Successive mutations in a nanobody modelled against a winged helix-turn-helix regulator from Desulfovibrio

The surface considered here poses a mixed chemical problem. A helix offers a glutamate beside a threonine, a valine and a proline. Next to it lies a short stretch of proline and alanine with exposed backbone, flanked on one side by a polar arginine-asparagine-glycine turn and on the other by a shallow patch containing phenylalanine. A binder must therefore satisfy charge and backbone polarity while covering small nonpolar surfaces. The target is a winged helix-turn-helix transcriptional regulator from an unclassified Desulfovibrio, and the binder is a nanobody. All structures and binding outcomes described here were computed, and none has been tested by experiment.

Target sequence: MEKEQFRELKTGVVFGGRTYFCALELALELIGSKWKMMLLYHLRNGALRSSELQRRMRSISGKMFTQTARALEKEGLVAREIFPVIPPRVEYSLTPAGETAVPVIMQVGYWGKAVAAMERPEG
Starting nanobody sequence: QVQLVESGGGLVQPGGSLRLSCAASGFTFSLYRMAWFRQAPGKEREGVSWLRVIYDGTTYVDSVKDRFTISRHNANNTVYLQMNMLKPEDTAIYYCAAQGPFTGYWGVSGFAYWGQGTQVTVSS

A model of the two together, with the target as the first chain:
């Protein structure tokens, strides 16, 4: 039972035409960076204009924002839509797959809060 | 096979109500974004309402806000569109549509699966 469960986690997975060592490696590749998780989190309530999304991510550089958004778009977790108006409006939204990552990201945040609380003794 | 079957269309007087149903099968219902679109005579198909995959999130085109309500019933894989305070301009063929997990476009091009449509006619 326990050995079979560990084997399932360590079994290679195929995604996007690539084989990953295990499901955890795939998960880390897909959302395992600071900026990826933050970008996905800020889209949880719907589409945002590119400028608003970047502003909500605070100290992210324009270069890092573009790299993060392109990576998530390539992975199929974020969609980018360009509206043909003047000036052009660019919006981002979560795909259905991207939406399923939000509860996971929330749990990562809760764990971070718990760890921070461990460092702050009574008083 | 993915199947979407709409029902509940009909003729109704202005100010009336209709409830559309979309029975879905052939896919994992909870992983797909479900939506209603409509197409009036001589016009392009337009989005009406969308169900997000998590938290029962809903989105509506401005012209139907506060009059239409999209919902789902997971036990029978059915999506509903409750249409209240109907107006003649709501007259259209209404389509149920489904978008797979890795596409995020909210317009017609983002949806791969479609029902055959149900006619809604609002006239006095």
């Amino acid at each position: 039972m326990e050995k079979e469960q560990f084997r399932e986690l360590k079994t290679g997975v195929v995604f996007g035409g690539r084989t990953y060592f295990c499901a955890l490696e795939l998960a880390l590749e897909l959302i395992g960076s600071k900026w990826k998780m933050m970008l996905l989190y800020h889209l949880r309530n719907g589409a945002l204009r590119s400028s608003e999304l970047q502003r909500r991510m605070r100290s992210i550089s324009g270069k890092m924002f573009t790299q993060t958004a392109r990576a998530l778009e390539k992975e199929g977790l974020v969609a980018r839509e360009i509206f043909p108006v003047i000036p052009p409006r660019v919006e981002y939204s979560l795909t259905p797959a991207g939406e399923t990552a939000v509860p996971v990201i929330m749990q990562v945040g809760y764990w971070g809060k718990a760890v921070a609380a461990m460092e702050r003794p009574e008083g | 096979q993915v199947q979407l079957v709409e029902s509940g269309g009909g003729l109704v007087q202005p100010g009336g109500s209709l409830r559309l149903s979309c029975a879905a099968s052939g896919f994992t219902f909870s992983l797909y974004r479900m939506a209603w679109f409509r197409q009036a005579p001589g016009k392009e198909r337009e989005g009406v309402s969308w169900l997000r995959v998590i938290y029962d999130g809903t989105t509506y085109v401005d012209s139907v806000k506060d009059r239409f309500t999209i919902s789902r019933h997971n036990a029978n894989n059915t999506v509903y569109l409750q249409m209240n305070m109907l107006k003649p301009e709501d007259t259209a063929i209404y389509y149920c549509a489904a978008q797979g997990p890795f596409t995020g476009y909210w317009g017609v091009s983002g949806f791969a699966y479609w029902g055959q449509g149900t006619q809604v006619t609002v006239s006095s």

Numbering is sequential along each chain. In the starting nanobody, the first reference, Arg33 (CDR1) and Arg52, Val53 and Ile54 (CDR2) met the target's helix and polar turn, while Pro101 and Phe102 (CDR3) covered the nonpolar patch. Each candidate was compared with the reference of the moment.

The first candidate carried proline in place of Tyr55, serine in place of Gly100 and valine in place of Pro101. Tyr55 grazed target Val102 and Pro103, and Gly100 grazed Pro96. Pro101 packed against Ala97 and made backbone hydrogen bonds to Thr95 and Ala97. Honestly, this triple mutant looks like a step backward in the predictions. The reference was kept. The model gave no reliable placement, so the cause cannot be assigned among the three.

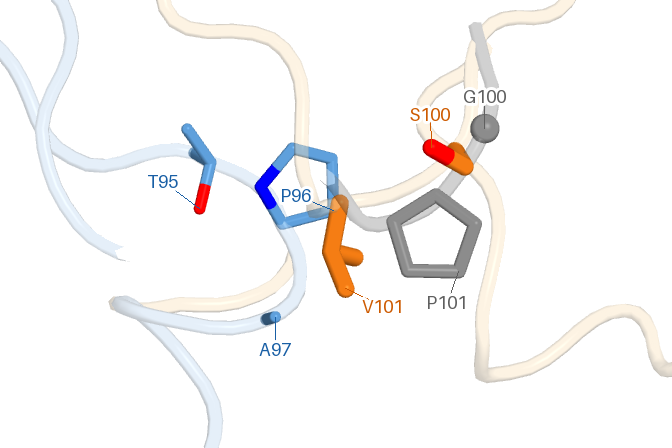
Valine in place of Pro101 and serine in place of Gly100, laid onto the earlier pose (old side chains gray, new orange), near target Thr95, Pro96 and Ala97 (blue). The close-ups each come from a single predicted structure, whose polar contacts are dashed; the description keeps to bonds found in a majority of the models.

The second candidate had tyrosine in place of Arg33 and alanine in place of Gly104. Arg33 hydrogen-bonded to the backbone of target Leu94, packed on Pro96 and paired its charge with Glu99. Gly104 lightly touched Ala79, Ser93 and Thr95. The model suggests that the pair leaves affinity for the target lower than before, and the reference stood. No trustworthy pose was available, but tyrosine cannot supply arginine's positive charge opposite Glu99, which may have contributed.

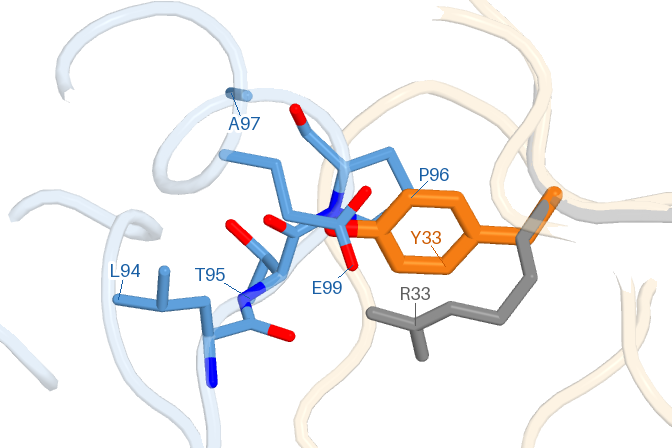
Tyrosine in place of Arg33, laid onto the earlier pose, near target Leu94, Thr95, Pro96, Ala97 and Glu99.

Next came glycine in place of Arg52, valine in place of Ile54 and valine in place of Thr103. Arg52 hydrogen-bonded to the backbone of target Arg44 and Asn45 and packed on Asn45 and Glu99. Ile54 packed on Glu99 and Val102, and Thr103 brushed Thr95 and Pro96. My guess, from the predictions, is that this combination weakens binding, so the reference was unchanged. The mutant's contacts could not be modelled with confidence. Losing the whole Arg52 side chain is one plausible cause.

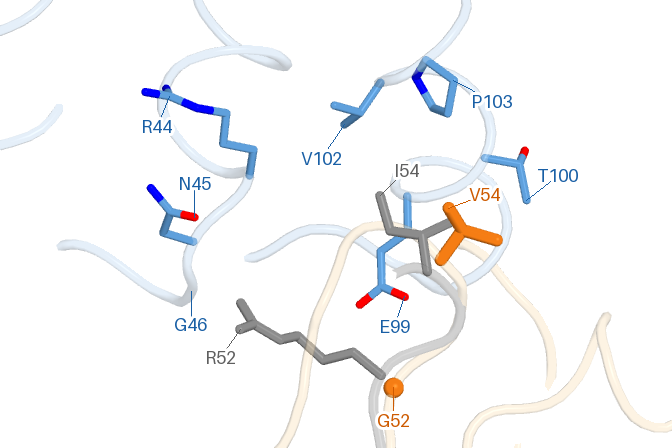
Glycine in place of Arg52 and valine in place of Ile54, laid onto the earlier pose, near target Arg44, Asn45, Gly46, Glu99, Thr100, Val102 and Pro103.

Another candidate combined alanine in place of Ile54, isoleucine in place of Phe102 and glycine in place of Tyr105. Ile54 had the helix contacts just described, Phe102 packed on target Phe15, Gly76 and Ala97, and Tyr105 skimmed Ala79 and Arg80. In our computational screen, the combination was predicted to weaken binding, and it was not carried forward. The binding pose was too uncertain to interpret, though all three mutations removed side-chain bulk, which could have cost nonpolar contact.

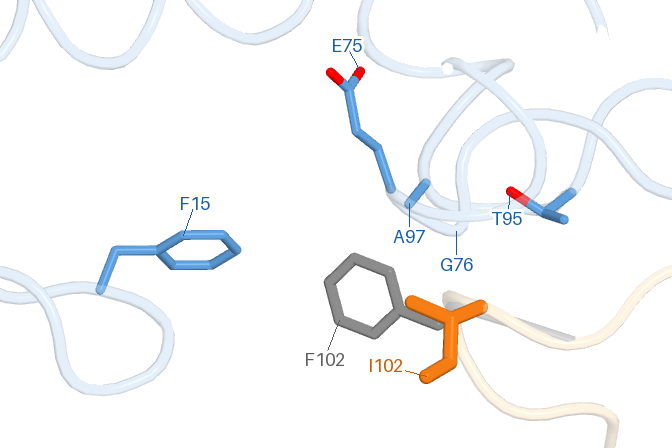
Isoleucine in place of Phe102, near target Phe15, Glu75, Gly76, Thr95 and Ala97.

The fifth candidate had proline in place of Val53, leucine in place of Tyr55 and arginine in place of Gly100. Val53 packed on target Pro96 and Glu99 and made a backbone hydrogen bond to Glu99; Tyr55 and Gly100 made only slight contacts. For binding to the target, the combination was predicted to be beneficial, and it became the reference. Pro53 kept the packing but lost the hydrogen bond. Leu55 packed on Arg44, Glu99 and Val102 and formed a backbone hydrogen bond to Glu99, as did Ile54. Arg100 still only grazed Pro96. The fuller contact of Leu55 is a likely contributor, though not an isolated one.

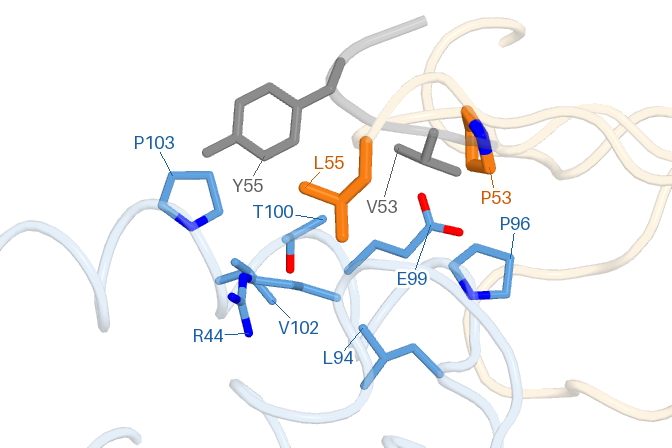
Leucine in place of Tyr55 and proline in place of Val53, near target Arg44, Leu94, Pro96, Glu99, Thr100, Val102 and Pro103.

On that background, glycine in place of Arg52 was joined by tyrosine in place of Gly57. Arg52 now hydrogen-bonded to the backbone of target Leu43 and Arg44 and formed a salt bridge with Glu99, whereas Gly57 had no steady contact. Consequence of the double mutation: strengthened binding, as predicted, and a new reference. Gly52 only grazed Glu99, but Tyr57 packed on Asn45 and Gly46. The aromatic ring may have more than repaid the lost arginine contacts.

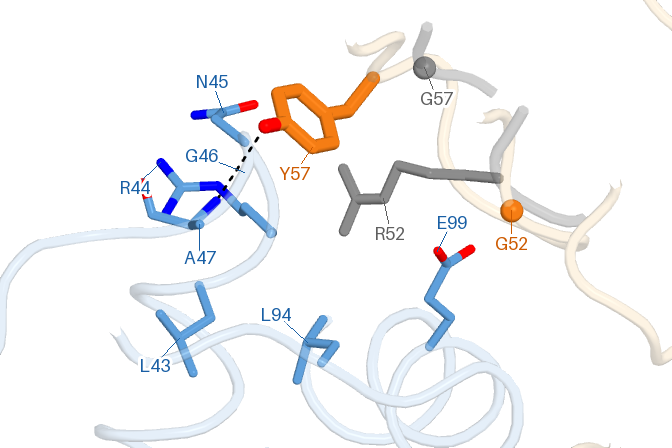
Glycine in place of Arg52 and tyrosine in place of Gly57, near target Leu43, Arg44, Asn45, Gly46, Ala47, Leu94 and Glu99.

The next candidate placed glutamate at Arg33, threonine at Pro53 and arginine at Tyr57. Arg33 still bonded to the Leu94 backbone and paired with target Glu99, Pro53 packed on Pro96 and Glu99, and Tyr57 covered Asn45 and Gly46. Honestly, this triple mutant looks like a large step backward in the predictions, and the reference remained. No dependable pose emerged. Glutamate would bring like charge towards Glu99, a probable but unisolated penalty.

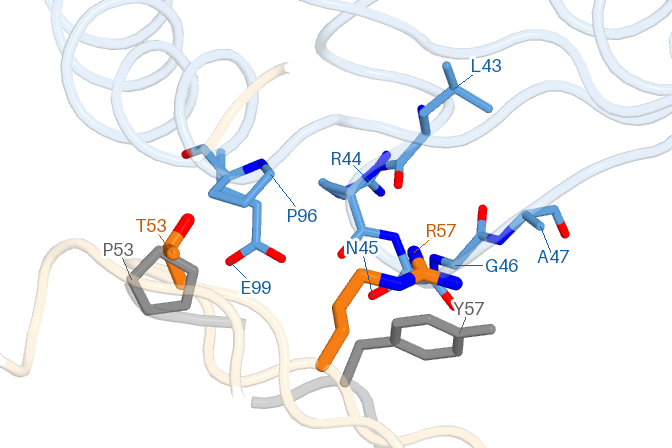
Arginine in place of Tyr57 and threonine in place of Pro53, laid onto the earlier pose, near target Leu43, Arg44, Asn45, Gly46, Ala47, Pro96 and Glu99.

Then histidine replaced Tyr32, valine replaced Ile54 and valine replaced Thr103. Tyr32 grazed target Pro96. Ile54 made a backbone hydrogen bond to Glu99 and packed on Glu99, Thr100 and Pro103, while Thr103 lightly met Thr95 and Pro96. The model suggests that the combination leaves affinity for the target higher than before, and it became the reference. All listed contacts at the three positions persisted, so they do not explain the gain. Both valines had also appeared in the weaker third candidate, which suggests that background matters.

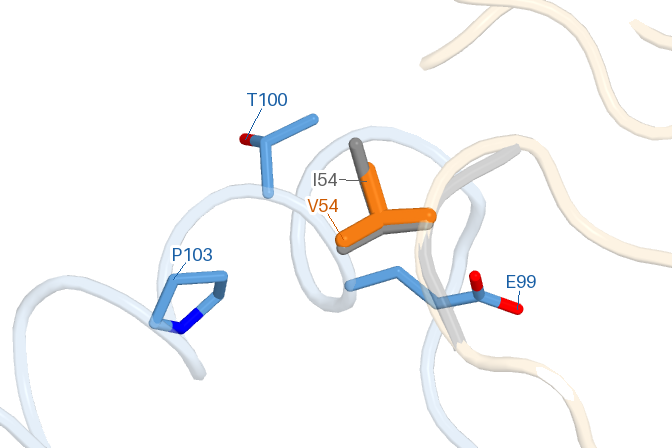
Valine in place of Ile54, near target Glu99, Thr100 and Pro103.

A single mutation followed: leucine in place of Trp106, which barely met target Ser93. My guess, from the predictions, is that it strengthens binding, and the reference was updated. Leu106 had no steady contact, and Arg33 lost its salt bridge with Glu99 while keeping its other contacts. The contacts leave this improvement unexplained.

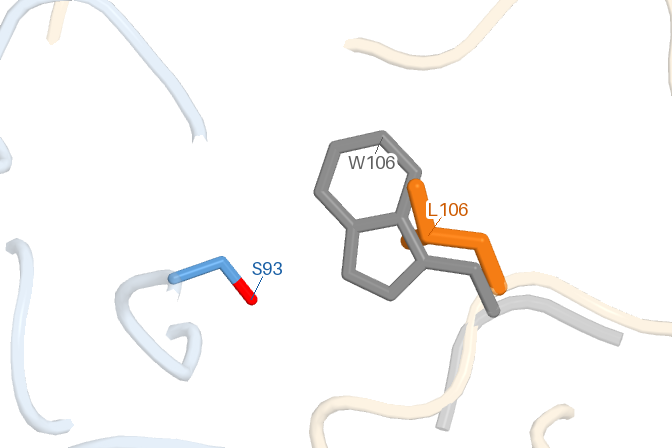
Leucine in place of Trp106, near target Ser93.

The following candidate had glycine in place of Leu55 and leucine in place of Tyr57. Leu55 packed on target Arg44, Glu99 and Val102 with a backbone hydrogen bond to Glu99; Tyr57 lay on Asn45 and Gly46. In our computational screen, the pair was predicted to weaken binding greatly, and it was set aside. Gly55 lost its steady contacts, and Val54 lost its backbone hydrogen bond. Leu57 packed on Asn45 and Glu99, and Arg33 regained its salt bridge. Glycine's missing side chain probably contributed.

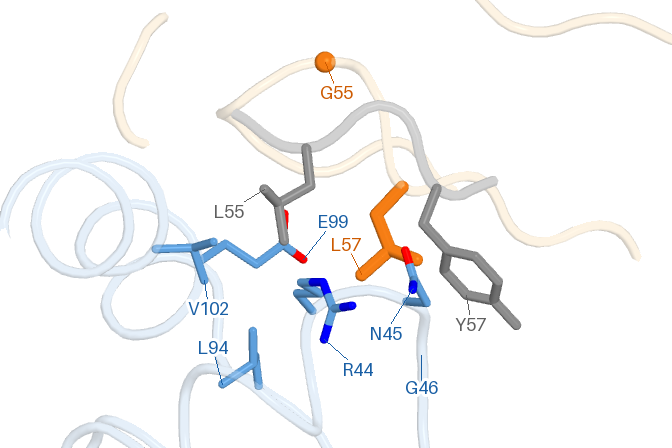
Leucine in place of Tyr57 and glycine in place of Leu55, near target Arg44, Asn45, Gly46, Leu94, Glu99 and Val102.

Arginine in place of Gly52, glutamine in place of Tyr57 and asparagine in place of Tyr105 were tried together. Gly52 and Tyr105 grazed target Glu99 and Glu81 respectively, while Tyr57 packed on Asn45 and Gly46. For binding to the target, the combination was predicted to be very harmful, so the reference held. Arg52 recovered a salt bridge with Glu99 and a hydrogen bond to the Arg44 backbone, but Gln57 made only light contacts and Asn105 none that lasted. Loss of the aromatic ring at position 57 may have outweighed the added charge pairing.

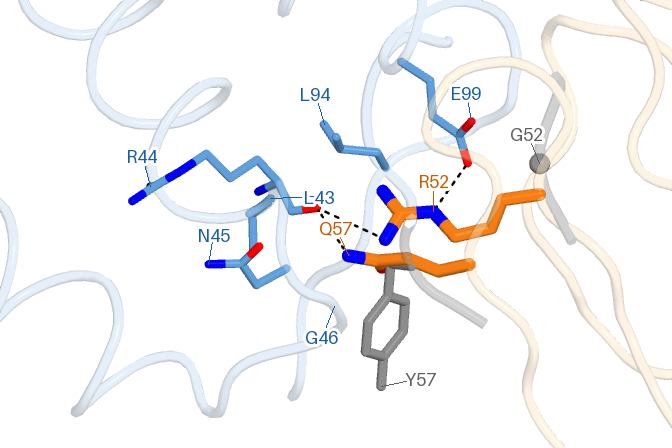
Glutamine in place of Tyr57 and arginine in place of Gly52, near target Leu43, Arg44, Asn45, Gly46, Leu94 and Glu99.

Isoleucine in place of Leu55 tested that position alone, where leucine packed on target Arg44, Glu99 and Val102. Consequence of the mutation: weakened binding, as predicted, and no change of reference. Ile55 kept the backbone hydrogen bond to Glu99 and the packing on Glu99 and Val102 but lost Arg44. The two side chains are equal in size, so the difference in branching is the likely cause.

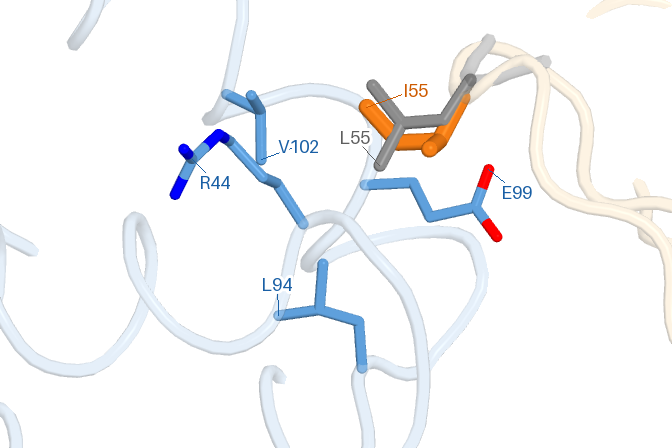
Isoleucine in place of Leu55, near target Arg44, Leu94, Glu99 and Val102.

The next pair was tyrosine in place of Pro53, which packed on target Pro96, and threonine in place of Val103, which grazed Thr95 and Pro96. Honestly, this double mutant looks like a large step backward in the predictions, and the reference stayed. The modelled complex was too uncertain to read. Tyrosine is much bulkier than proline and may not have fitted.

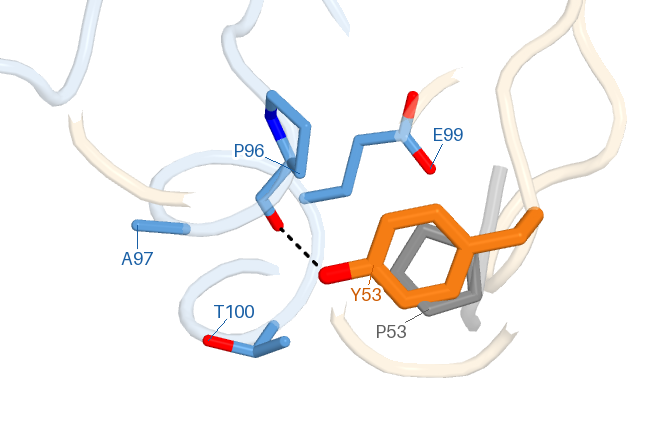
Tyrosine in place of Pro53, near target Pro96, Ala97, Glu99 and Thr100.

Arginine in place of Gly52 returned, now with tyrosine in place of Phe102. Gly52 grazed target Glu99, and Phe102 packed on Phe15, Gly76 and Ala97. The model suggests that the pair leaves affinity for the target much lower than before, and the reference was retained. No pose could be relied on. Tyrosine's added hydroxyl may suit this nonpolar patch poorly, but the two effects were not separated.

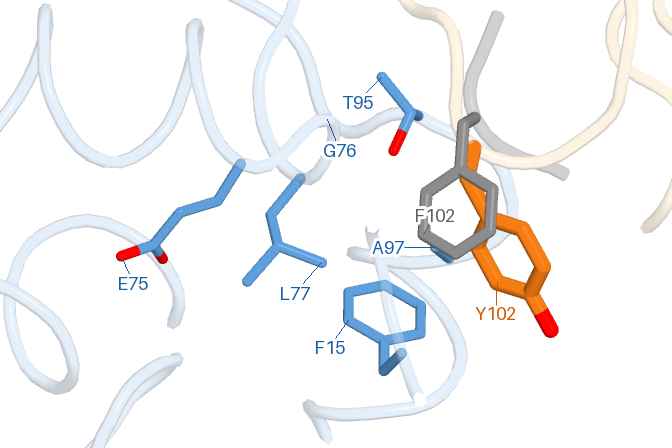
Tyrosine in place of Phe102, near target Phe15, Glu75, Gly76, Leu77, Thr95 and Ala97.

Tryptophan in place of Arg33, serine in place of Pro53 and arginine in place of Tyr57 came next. Arg33 bonded to the target's Leu94 backbone and packed on Pro96, as Pro53 also did; Tyr57 covered Asn45 and Gly46. My guess, from the predictions, is that the combination weakens binding severely, leaving the reference in place. Trp33 packed broadly and, like Ser53, hydrogen-bonded to Glu99. Arg57 made only slight contacts, however, and Pro101 lost its hydrogen bond to Thr95 and its packing on Ala97. The new contacts evidently did not compensate.

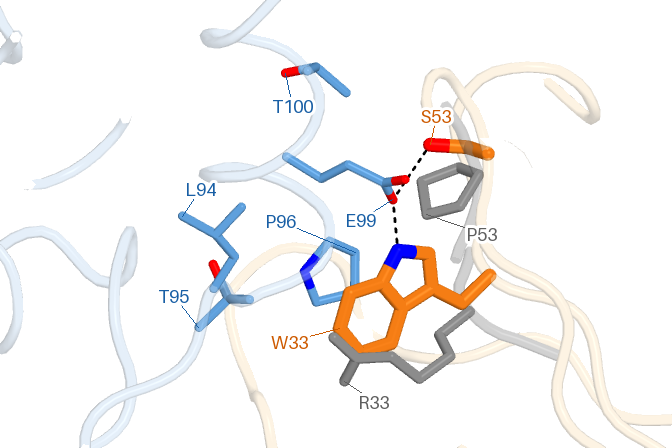
Tryptophan in place of Arg33 and serine in place of Pro53, near target Leu94, Thr95, Pro96, Glu99 and Thr100.

Leucine in place of Pro101 was examined alone. Pro101 packed on target Ala97 and made backbone hydrogen bonds to Thr95 and Ala97. In our computational screen, this mutation was predicted to weaken binding greatly, and the reference was kept. Leu101 retained only the Ala97 hydrogen bond, while Arg33 regained its salt bridge with Glu99. Leucine's larger, more flexible side chain may have suited the small alanine surface less well.

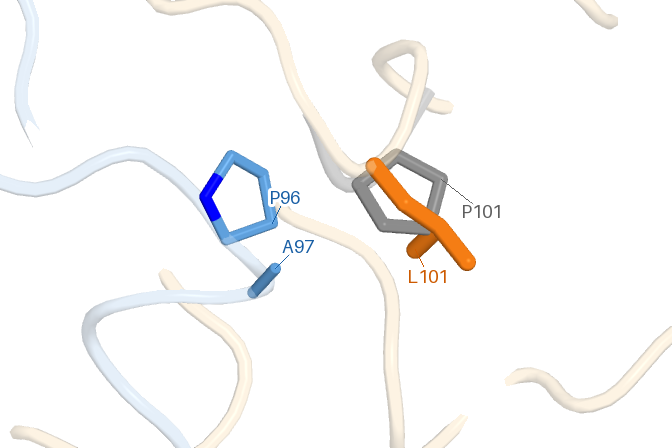
Leucine in place of Pro101, near target Pro96 and Ala97.

The overall best was therefore the reference established by leucine at position 106. It was predicted to bind far better than the starting nanobody, from which it differs by His32, Gly52, Pro53, Val54, Leu55, Tyr57, Arg100, Val103 and Leu106.

Final nanobody sequence: QVQLVESGGGLVQPGGSLRLSCAASGFTFSLHRMAWFRQAPGKEREGVSWLGPVLDYTTYVDSVKDRFTISRHNANNTVYLQMNMLKPEDTAIYYCAAQRPFVGYLGVSGFAYWGQGTQVTVSS

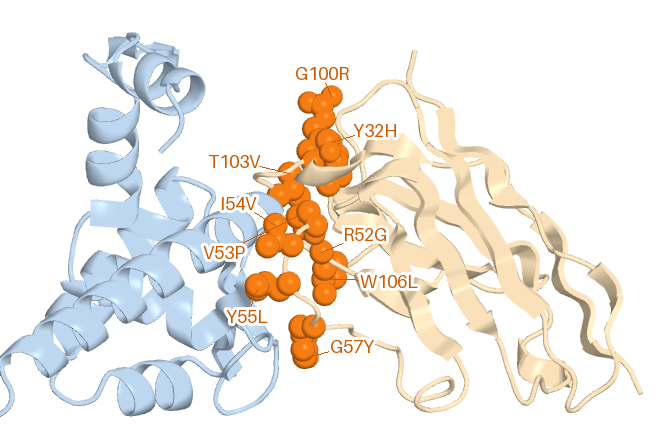
The whole final complex, with the target pale blue, the binder pale orange and the side chains that differ from the start shown as orange spheres.

For this target, the predictions favor a compact, largely nonpolar CDR2 against the helix around Glu99. The best-supported lessons come from mutations tested alone: leucine at position 55 rather than isoleucine, proline at 101 rather than leucine, and leucine at 106 rather than tryptophan, the last for reasons the contacts do not show. Elsewhere the evidence is confounded by accompanying mutations. It favors arginine at 33, where tyrosine, glutamate and tryptophan all appeared in weaker candidates; its salt bridge with Glu99 seems dispensable, but its contacts with Leu94 and Pro96 persisted. It also favors proline at 53, small and nonpolar against Pro96; tyrosine at 57, an aromatic cover for Asn45 and Gly46; and phenylalanine at 102, against Phe15, Gly76 and Ala97. Valine serves at 54 in the final background. Glycine at 52 is acceptable once Tyr57 is present, and restoring arginine there never accompanied a gain. The predictions advise against acidic side chains facing Glu99, loss of side-chain bulk at 55, and judging a mutation by its number of new polar contacts alone.